A leucine in a surface loop, ringed by the binder's aromatic side chains, sat at the heart of the site on the target, a probable molybdenum cofactor guanylyltransferase from Fusobacterium. The starting design was a 65-residue helical minibinder. All structures and binding outcomes here were computed, not measured.

Target sequence: MSRGVLILAGGKGSRMGYCQKGELLYNNSTFLDIIIENFRDEKIYISTKKEYCTDREVQYIYDTNVEYTPFEAIFNALDRCSEETLFIIGCDMPFITREIFLKLLEYLKNYSGVILYDENNLTYPLSAIYTKKLLPILEKMREKKNYKLKDIFENKNCLKLSMKDLEISKNYFININTFEDYEKYIK

Starting binder: SDAEFRRAQANLRELAAREPEHREHFERLFAKLLAAYERGDRRRLERYMEQARFYARFYRELDAR

A model of the two together, with the target as the first chain:
């Protein structure tokens, strides 16, 4: 099965003012470098508006739209990449690991996508498996101007998995979106 | 511009001193900034200067909280 990893690095960190996603630091490394290292054994694509310098083998998908959105970034990657299956990673989750991707792959089968939800029914669409089978659904959503990633996984051909049932810690999915988050988990 | 470049250098030196946990990162960025400037690599120079401005503002705001 052809597969890859897509890191979304083009978004703005507006909640922390002019934070540039993926360039925040943990122990001398950027979040983006930490994620690249964690997935070094996979084919890595980076969705971005600006080049990122790394000595790891990665491929860039440059966003030519005026505004960067995760929806369009995911659509473009599924459309342009040769791989049928992509694990989508937000660059604000520095603790995500390849083990999560491998676990979700165990359940993928013929589903169009696989996503986790927590005890509060919050889903994690930027730590989820997307396949090319989603492209017609994304096209229909775009026509209706619906860009909500969670709505992609309301499709009956997508699989939702309980983090509790799989014994997956929420610690993998810690988002760093605010100065409070950074102070709590990074500093 | 040369003024923006000099400001970025100063910011990265200050950050390396004030944030010892990340000193190697700021030193590497300083080296990349200088190399881009000396090569005339305008695209990379502008990006490294933007990164330097981001870190200067981010850690100033973090310290104020």
């Amino acid at each position: 099965m052809s597969r890859g990893v897509l890191i979304l690095a083009g978004g703005k960190g507006s909640r922390m003012g002019y934070c540039q996603k993926g360039e925040l630091l943990y122990n001398n490394s950027t979040f983006l470098d930490i994620i690249i290292e964690n997935f070094r054994d996979e084919k890595i694509y980076i969705s971005t508006k600006k080049e990122y310098c790394t000595d790891r083998e990665v491929q860039y998908i440059y966003d030519t739209n005026v505004e960067y959105t995760p929806f369009e970034a995911i659509f473009n990657a599924l459309d342009r990449c040769s791989e049928e299956t992509l694990f989508i990673i937000g660059c604000d989750m520095p603790f995500i690991t390849r083990e999560i991707f491998l676990k979700l792959l165990e359940y993928l089968k013929n589903y169009s996508g696989v996503i986790l939800y927590d005890e509060n029914n919050l889903t994690y669409p930027l730590s989820a498996i997307y396949t090319k089978k989603l492209l017609p659904i994304l096209e229909k959503m775009r026509e209706k101007k619906n860009y909500k990633l969670k709505d992609i996984f309301e499709n009956k051909n997508c699989l939702k998995l309980s983090m509790k049932d799989l014994e997956i810690s929420k610690n993998y999915f810690i988002n760093i979106n605010t100065f409070e988050d950074y102070e709590k988990y990074i500093k | 511009s040369d003024a923006e470049f000099r400001r970025a250098q100063a910011n990265l030196r200050e950050l390396a001193a004030r944030e010892p946990e990340h000193r190697e990162h700021f030193e590497r960025l300083f080296a990349k900034l200088l190399a881009a400037y000396e090569r005339g690599d305008r695209r990379r120079l502008e990006r490294y200067m933007e990164q330097a401005r981001f870190y200067a503002r981010f850690y100033r705001e973090l310290d104020a909280r």

Each variant was built on and compared with the reference, the best design up to that point. Replacements were always in the binder.

## Variant 1

Glu19Gln+His22Asn+Tyr59Phe changed two loop positions and one in helix 3. Glu19 had no lasting contact, His22 lay against target Leu25 and Tyr26 and bonded to the target's Asn28 backbone, and Tyr59 hydrogen-bonded to target Tyr182. Predicted affinity increased, and this variant became the reference.

Asn22 kept the Leu25 and Asn28 contacts, Phe59 settled against target Leu25, and binder Lys32 gained a salt bridge to target Asp55. Better burial of the leucine may have helped, though no replacement was tested alone.

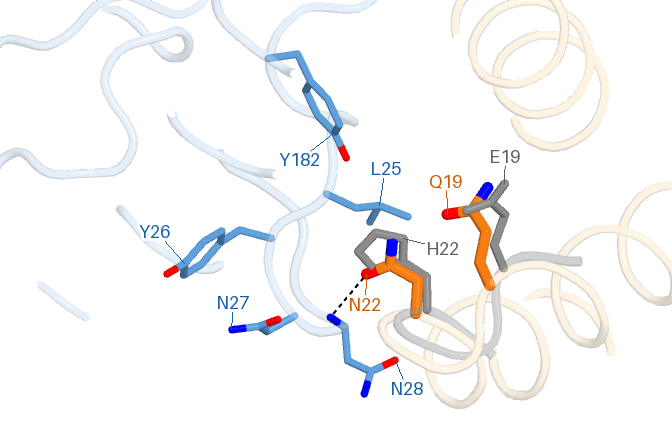
His22Asn and Glu19Gln, with old side chains in gray, new ones in orange, and target residues including Leu25 and Asn28 in blue. Throughout, dashed lines are the polar contacts of just the one model drawn; only those that persist from model to model count as bonds in the text.

## Variant 2

Glu21Asn+Asn22Ile+Glu24Tyr altered residues bonded to target Asn28; Glu21 also paired with target Lys187, and Asn22 touched target Leu25. The set was predicted to impair binding severely. Ile22 only grazed the target, and the Lys187 salt bridge disappeared. Isoleucine's side chain cannot hydrogen-bond, which may have loosened this loop.

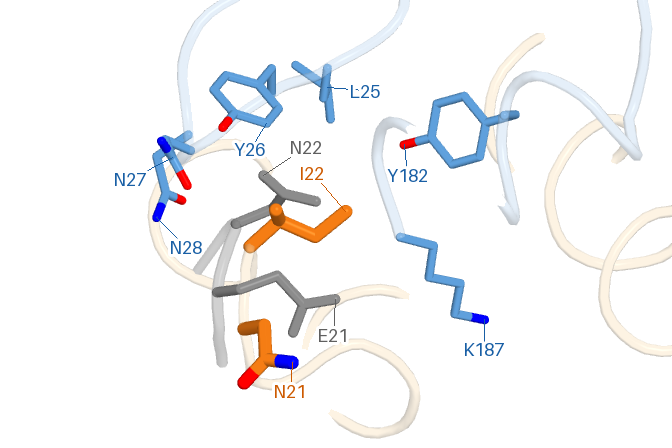
Asn22Ile and Glu21Asn with target Leu25, Asn28 and Lys187.

## Variant 3

Before Arg23Glu+Phe58Leu+Phe59Arg, the binder's Arg23 backbone bonded to target Asn28, Phe58 rested on target Leu24, Phe179 and Tyr182, and Phe59 on target Leu25. A weaker binder was expected. The backbone bond survived, but Leu58 missed Tyr182 and Arg59 found no lasting partner, suggesting a cost in hydrophobic packing.

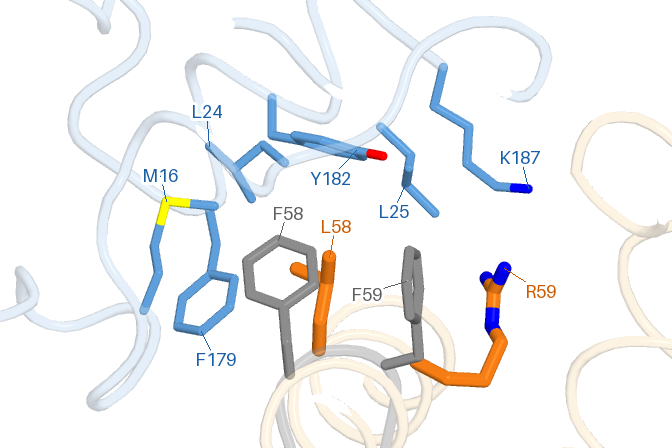
Phe58Leu and Phe59Arg with target Leu24, Leu25, Phe179 and Tyr182.

## Variant 4

Ser1Gly+His25Phe changed the free N-terminus and a helix 2 histidine that touched target Leu25 and Asn28. The pair was predicted to improve binding and was carried forward in the new reference. Phe25 kept those contacts and added target Thr30, while Gly1 touched nothing. The larger, nonpolar ring plausibly covered the target loop better, although its effect was not isolated.

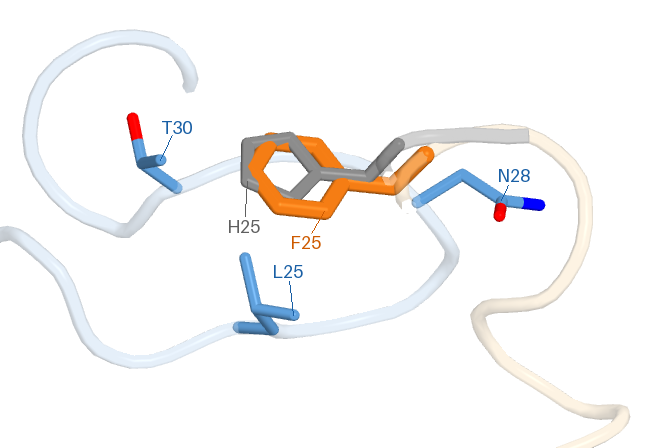
His25Phe with target Leu25, Asn28 and Thr30.

## Variant 5

Tyr55His+Phe58Tyr+Arg65Glu altered helix 3 and the tail. Tyr55 had touched target Leu25 and bonded to the side chain and backbone of target Glu23. Phe58 had contacted target Met16, Leu24, Phe179 and Tyr182, and Arg65 had lain on target Phe179 while pairing with Glu180 and Glu183.

Predicted affinity decreased sharply. His55 lost the bond to the Glu23 side chain, Tyr58 lost Met16 and Tyr182, and Glu65 lost the salt bridges. A hydroxyl in a hydrophobic patch and an acid near acids were both possible causes.

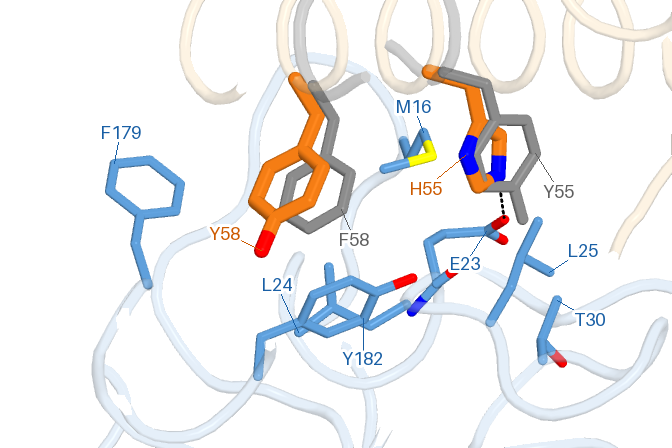
Phe58Tyr and Tyr55His with target Met16, Glu23, Leu24 and Phe179.

## Variant 6

Arg47Lys+Leu62Ala replaced an arginine paired with target Glu23 and a leucine lying on target Phe179, Tyr182 and Glu183. The variant was expected to bind more weakly. Lys47 kept the salt bridge and added target Tyr52 and Cys53, whereas Ala62 reached only Phe179 and its neighbors lost contacts. Thinner packing at the helix end seemed the likelier cause.

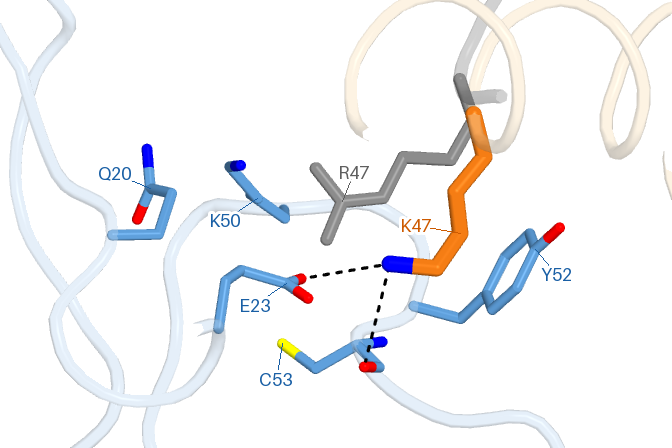
Arg47Lys with target Glu23, Lys50, Tyr52 and Cys53.

## Variant 7

Tyr55Trp+Arg57Pro+Arg65Met replaced the tyrosine bonded to target Glu23, an arginine without a steady partner, and the arginine paired with target Glu180 and Glu183. Predicted affinity fell steeply, and the binder could not be placed reliably. Proline may have distorted helix 3, but there were no trustworthy contacts to check.

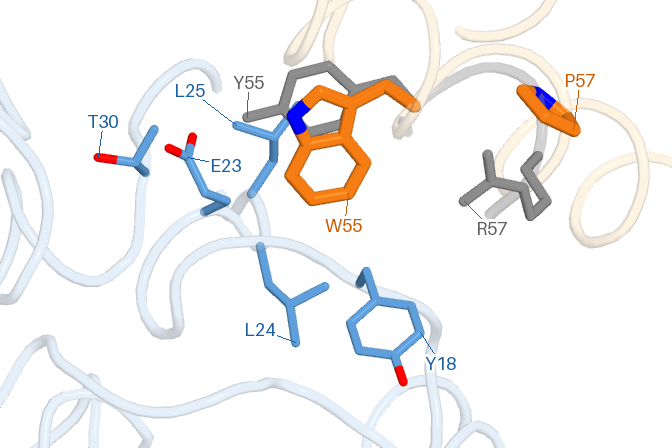
Tyr55Trp and Arg57Pro overlaid on the reference pose, with target Tyr18, Glu23 and Leu25.

## Variant 8

In Glu38Arg+Leu62Phe, the glutamate had no target contact and the leucine touched target Phe179, Tyr182 and Glu183. Predicted affinity was essentially unchanged, so the reference stayed. Arg38 remained free, and Phe62 kept the leucine's partners while adding target Lys187. Leucine apparently supplied enough bulk already.

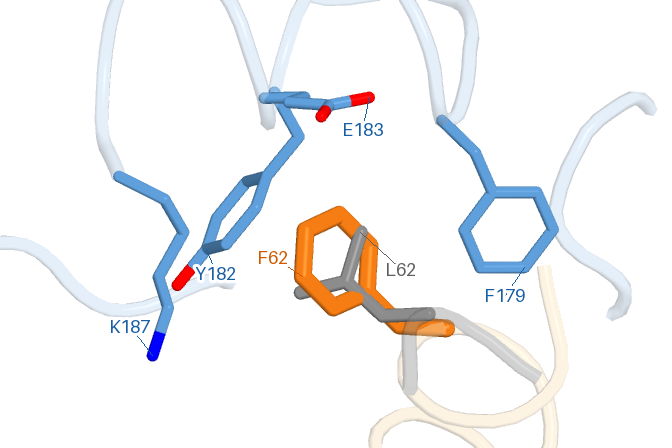
Leu62Phe with target Phe179, Tyr182, Glu183 and Lys187.

## Variant 9

Arg44Tyr+Arg47Glu+Arg65Tyr removed three positive charges. Arg44 had brushed target Tyr52, Arg47 had paired with target Glu23, and Arg65 with target Glu180 and Glu183. A far weaker binder was predicted, with no dependable bound arrangement. Losing the salt bridges and putting an acid near Glu23 could account for this.

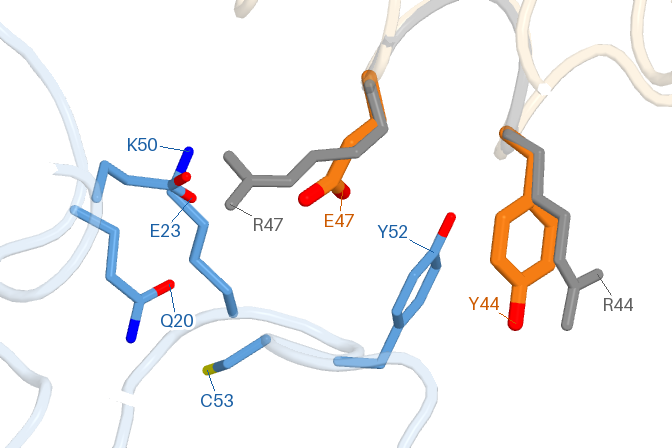
Arg47Glu and Arg44Tyr overlaid on the reference pose, with target Glu23, Lys50 and Tyr52.

## Variant 10

Phe25Leu+Leu62Ser shrank the ring on target Leu25, Asn28 and Thr30 and the leucine on target Phe179, Tyr182 and Glu183. Together they were predicted to impair binding greatly, and the binder's placement became uncertain. Packing may have weakened in two separate patches at once.

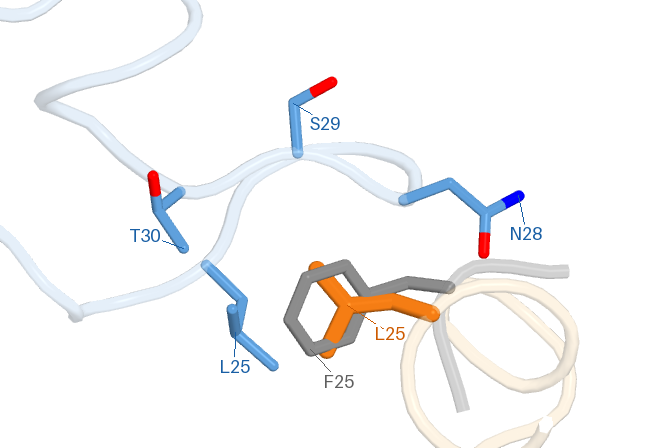
Phe25Leu with target Leu25, Asn28 and Thr30.

## Variant 11

Arg43Tyr+Phe54Arg replaced an arginine paired with target Glu51 and a ring lying on target Cys19, Glu23 and Leu24. Predicted affinity held level, and neither replacement was kept. Tyr43 scarcely reached Glu51, but Arg54 formed a salt bridge with Glu23, and nearby binder residues picked up target Tyr18 and Cys19. Gains and losses probably canceled.

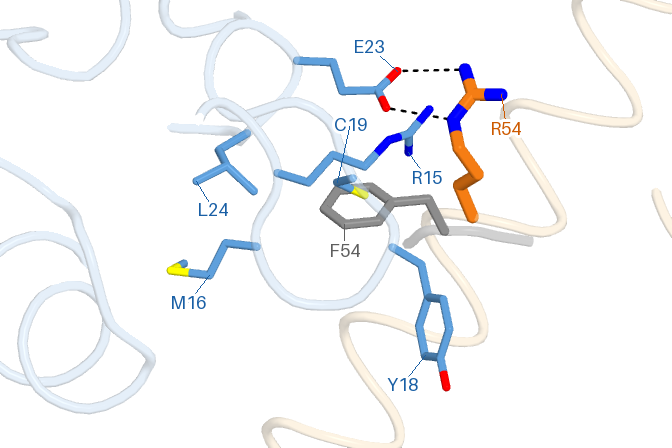
Phe54Arg with target Tyr18, Cys19, Glu23 and Leu24.

## Variant 12

Arg28Leu+Gln51Met+Arg65Glu replaced side chains bonded, respectively, to the target's Asn28 backbone, its Glu23, and its Glu180 and Glu183. Predicted affinity decreased. Leu28 and Glu65 made no lasting contact, and Met51 leaned on target Cys53 instead. That packing apparently did not repay the lost polar bonds.

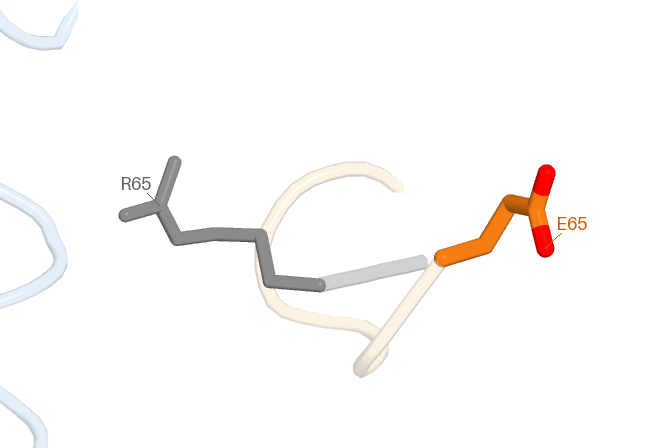
Arg65Glu, with the reference binder overlaid on the variant's pose and no target residue near enough to draw.

## Variant 13

Arg44Tyr+Tyr48Phe changed residues that skimmed target Tyr52 and Asp55, respectively. Binding was expected to be about the same, and the reference was retained. Phe48 rested on Tyr52, which Tyr44 only brushed. This tolerance suggested that variant 9 had suffered mainly from its replacements at binder positions 47 and 65.

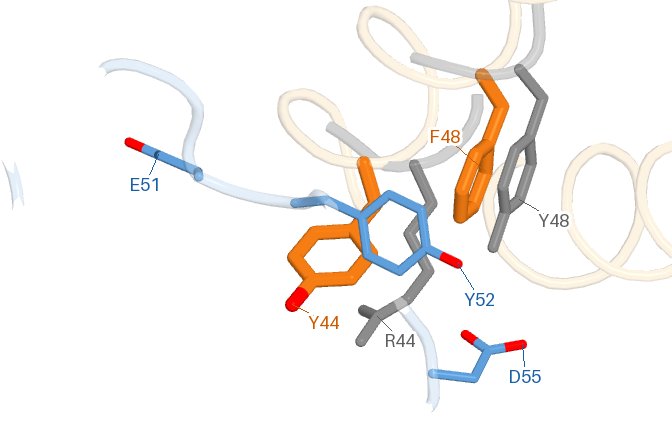
Tyr48Phe and Arg44Tyr with target Glu51, Tyr52 and Asp55.

## Variant 14

Tyr37Arg+Phe59Trp altered a tyrosine outside the interface and the ring on target Leu25. No real shift in affinity was predicted, and the pair was not adopted. Arg37 stayed free, while Trp59 touched target Leu25 and Tyr182. The position seemed to have room for a larger ring without needing one.

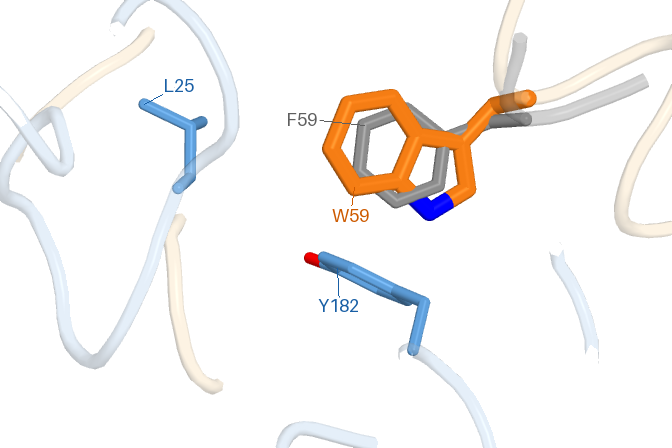
Phe59Trp with target Leu25 and Tyr182.

## Variant 15

Before Glu21His+Phe58Leu, the Glu21 backbone bonded to target Asn28, and Phe58 sat among target Met16, Leu24, Phe179 and Tyr182. The pair was predicted to impair binding. His21 kept the backbone bond, but Leu58 lost Met16 and Tyr182. As in variant 3, leucine was probably too small to span this patch.

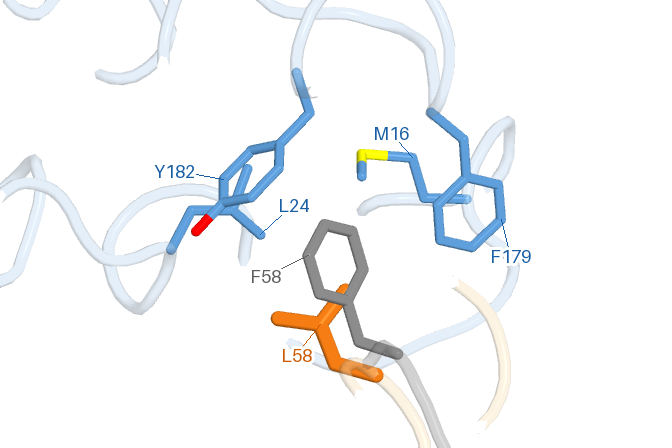
Phe58Leu with target Met16, Leu24, Phe179 and Tyr182.

## Variant 16

Glu21His+Asn22Tyr+Phe59Ile changed the residue bonded through its backbone to target Asn28, along with two that touched target Leu25. Asn22 also bonded to the backbones of target Asn27 and Asn28. Predicted affinity decreased greatly. His21 held its bond, Tyr22 traded the asparagine's bonds for one to target Tyr182, and Ile59 lost contact. The grip on the target loop had likely slackened.

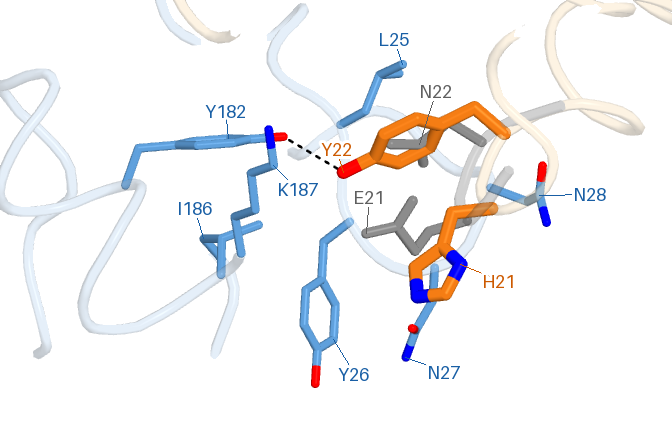
Asn22Tyr and Glu21His with target Leu25, Asn27, Asn28 and Tyr182.

## Variant 17

Gln19Glu+Asn22His+Phe25His restored three starting residues. Gln19 had been free, Asn22 had bonded to target Asn27 and Asn28, and Phe25 had covered target Leu25, Asn28 and Thr30. The result was expected to be a weaker binder. His22 regained target Tyr26 but lost the Asn27 bond, and His25 lost Thr30. This supported a role for Asn22, Phe25 or both.

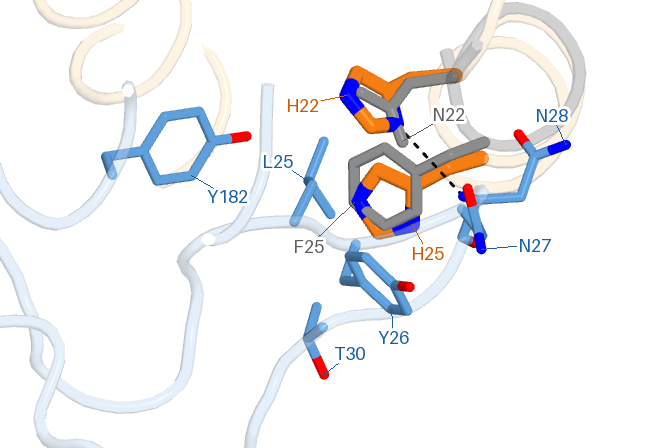
Asn22His and Phe25His with target Leu25, Asn27, Asn28 and Thr30.

## Variant 18

Arg28Asn+Arg47Val+Phe59Val shortened side chains that met the target's Asn28 backbone, Glu23 and Leu25, respectively. Predicted affinity dropped. None of the new residues held a steady contact, presumably because they lacked the reach and, at position 47, the charge.

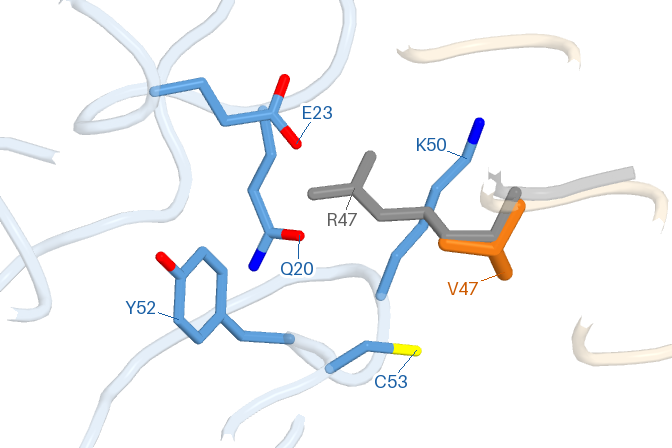
Arg47Val with target Glu23, Lys50 and Tyr52.

## The resulting design

The best design was variant 4, which carried Ser1Gly+Glu19Gln+His22Asn+His25Phe+Tyr59Phe relative to the start. It was expected to be a stronger binder than the starting design, and its interface was modeled with confidence.

Final binder: GDAEFRRAQANLRELAARQPENREFFERLFAKLLAAYERGDRRRLERYMEQARFYARFFRELDAR

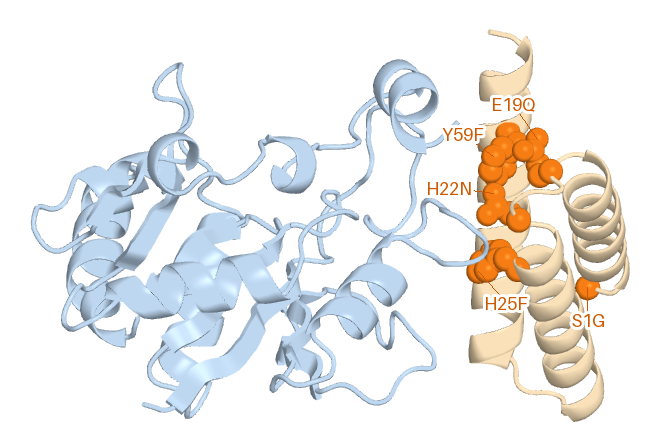
The final complex, with the target in pale blue, the binder in pale orange, and side chains that differ from the start as orange spheres.

## What the target wanted

Because replacements always came in groups, these preferences were inferred. Around the target loop bearing Leu25 and Asn28, the predictions favored a compact hydrogen-bonding residue at binder position 22 (Asn), a nonpolar ring at 25 (Phe), a long donor at 28 (Arg), and Phe or Trp at 59. Against target Phe179 and Tyr182, they favored Phe at binder position 58 and Leu or Phe at 62.

For the target's acids, the predictions favored a positive charge at binder position 47 and hydrogen bonds from Gln51 and Tyr55, all facing target Glu23, plus binder Arg65 beside target Glu180 and Glu183. Binder positions 37, 38, 43, 44, 48 and 54 tolerated the replacements tried.

The predictions disfavored sets that put Ile or Tyr at binder position 22, acids at 47 or 65, Tyr at 58 or proline in helix 3, as well as those that shrank the hydrophobic side chains at 25, 58, 59 or 62.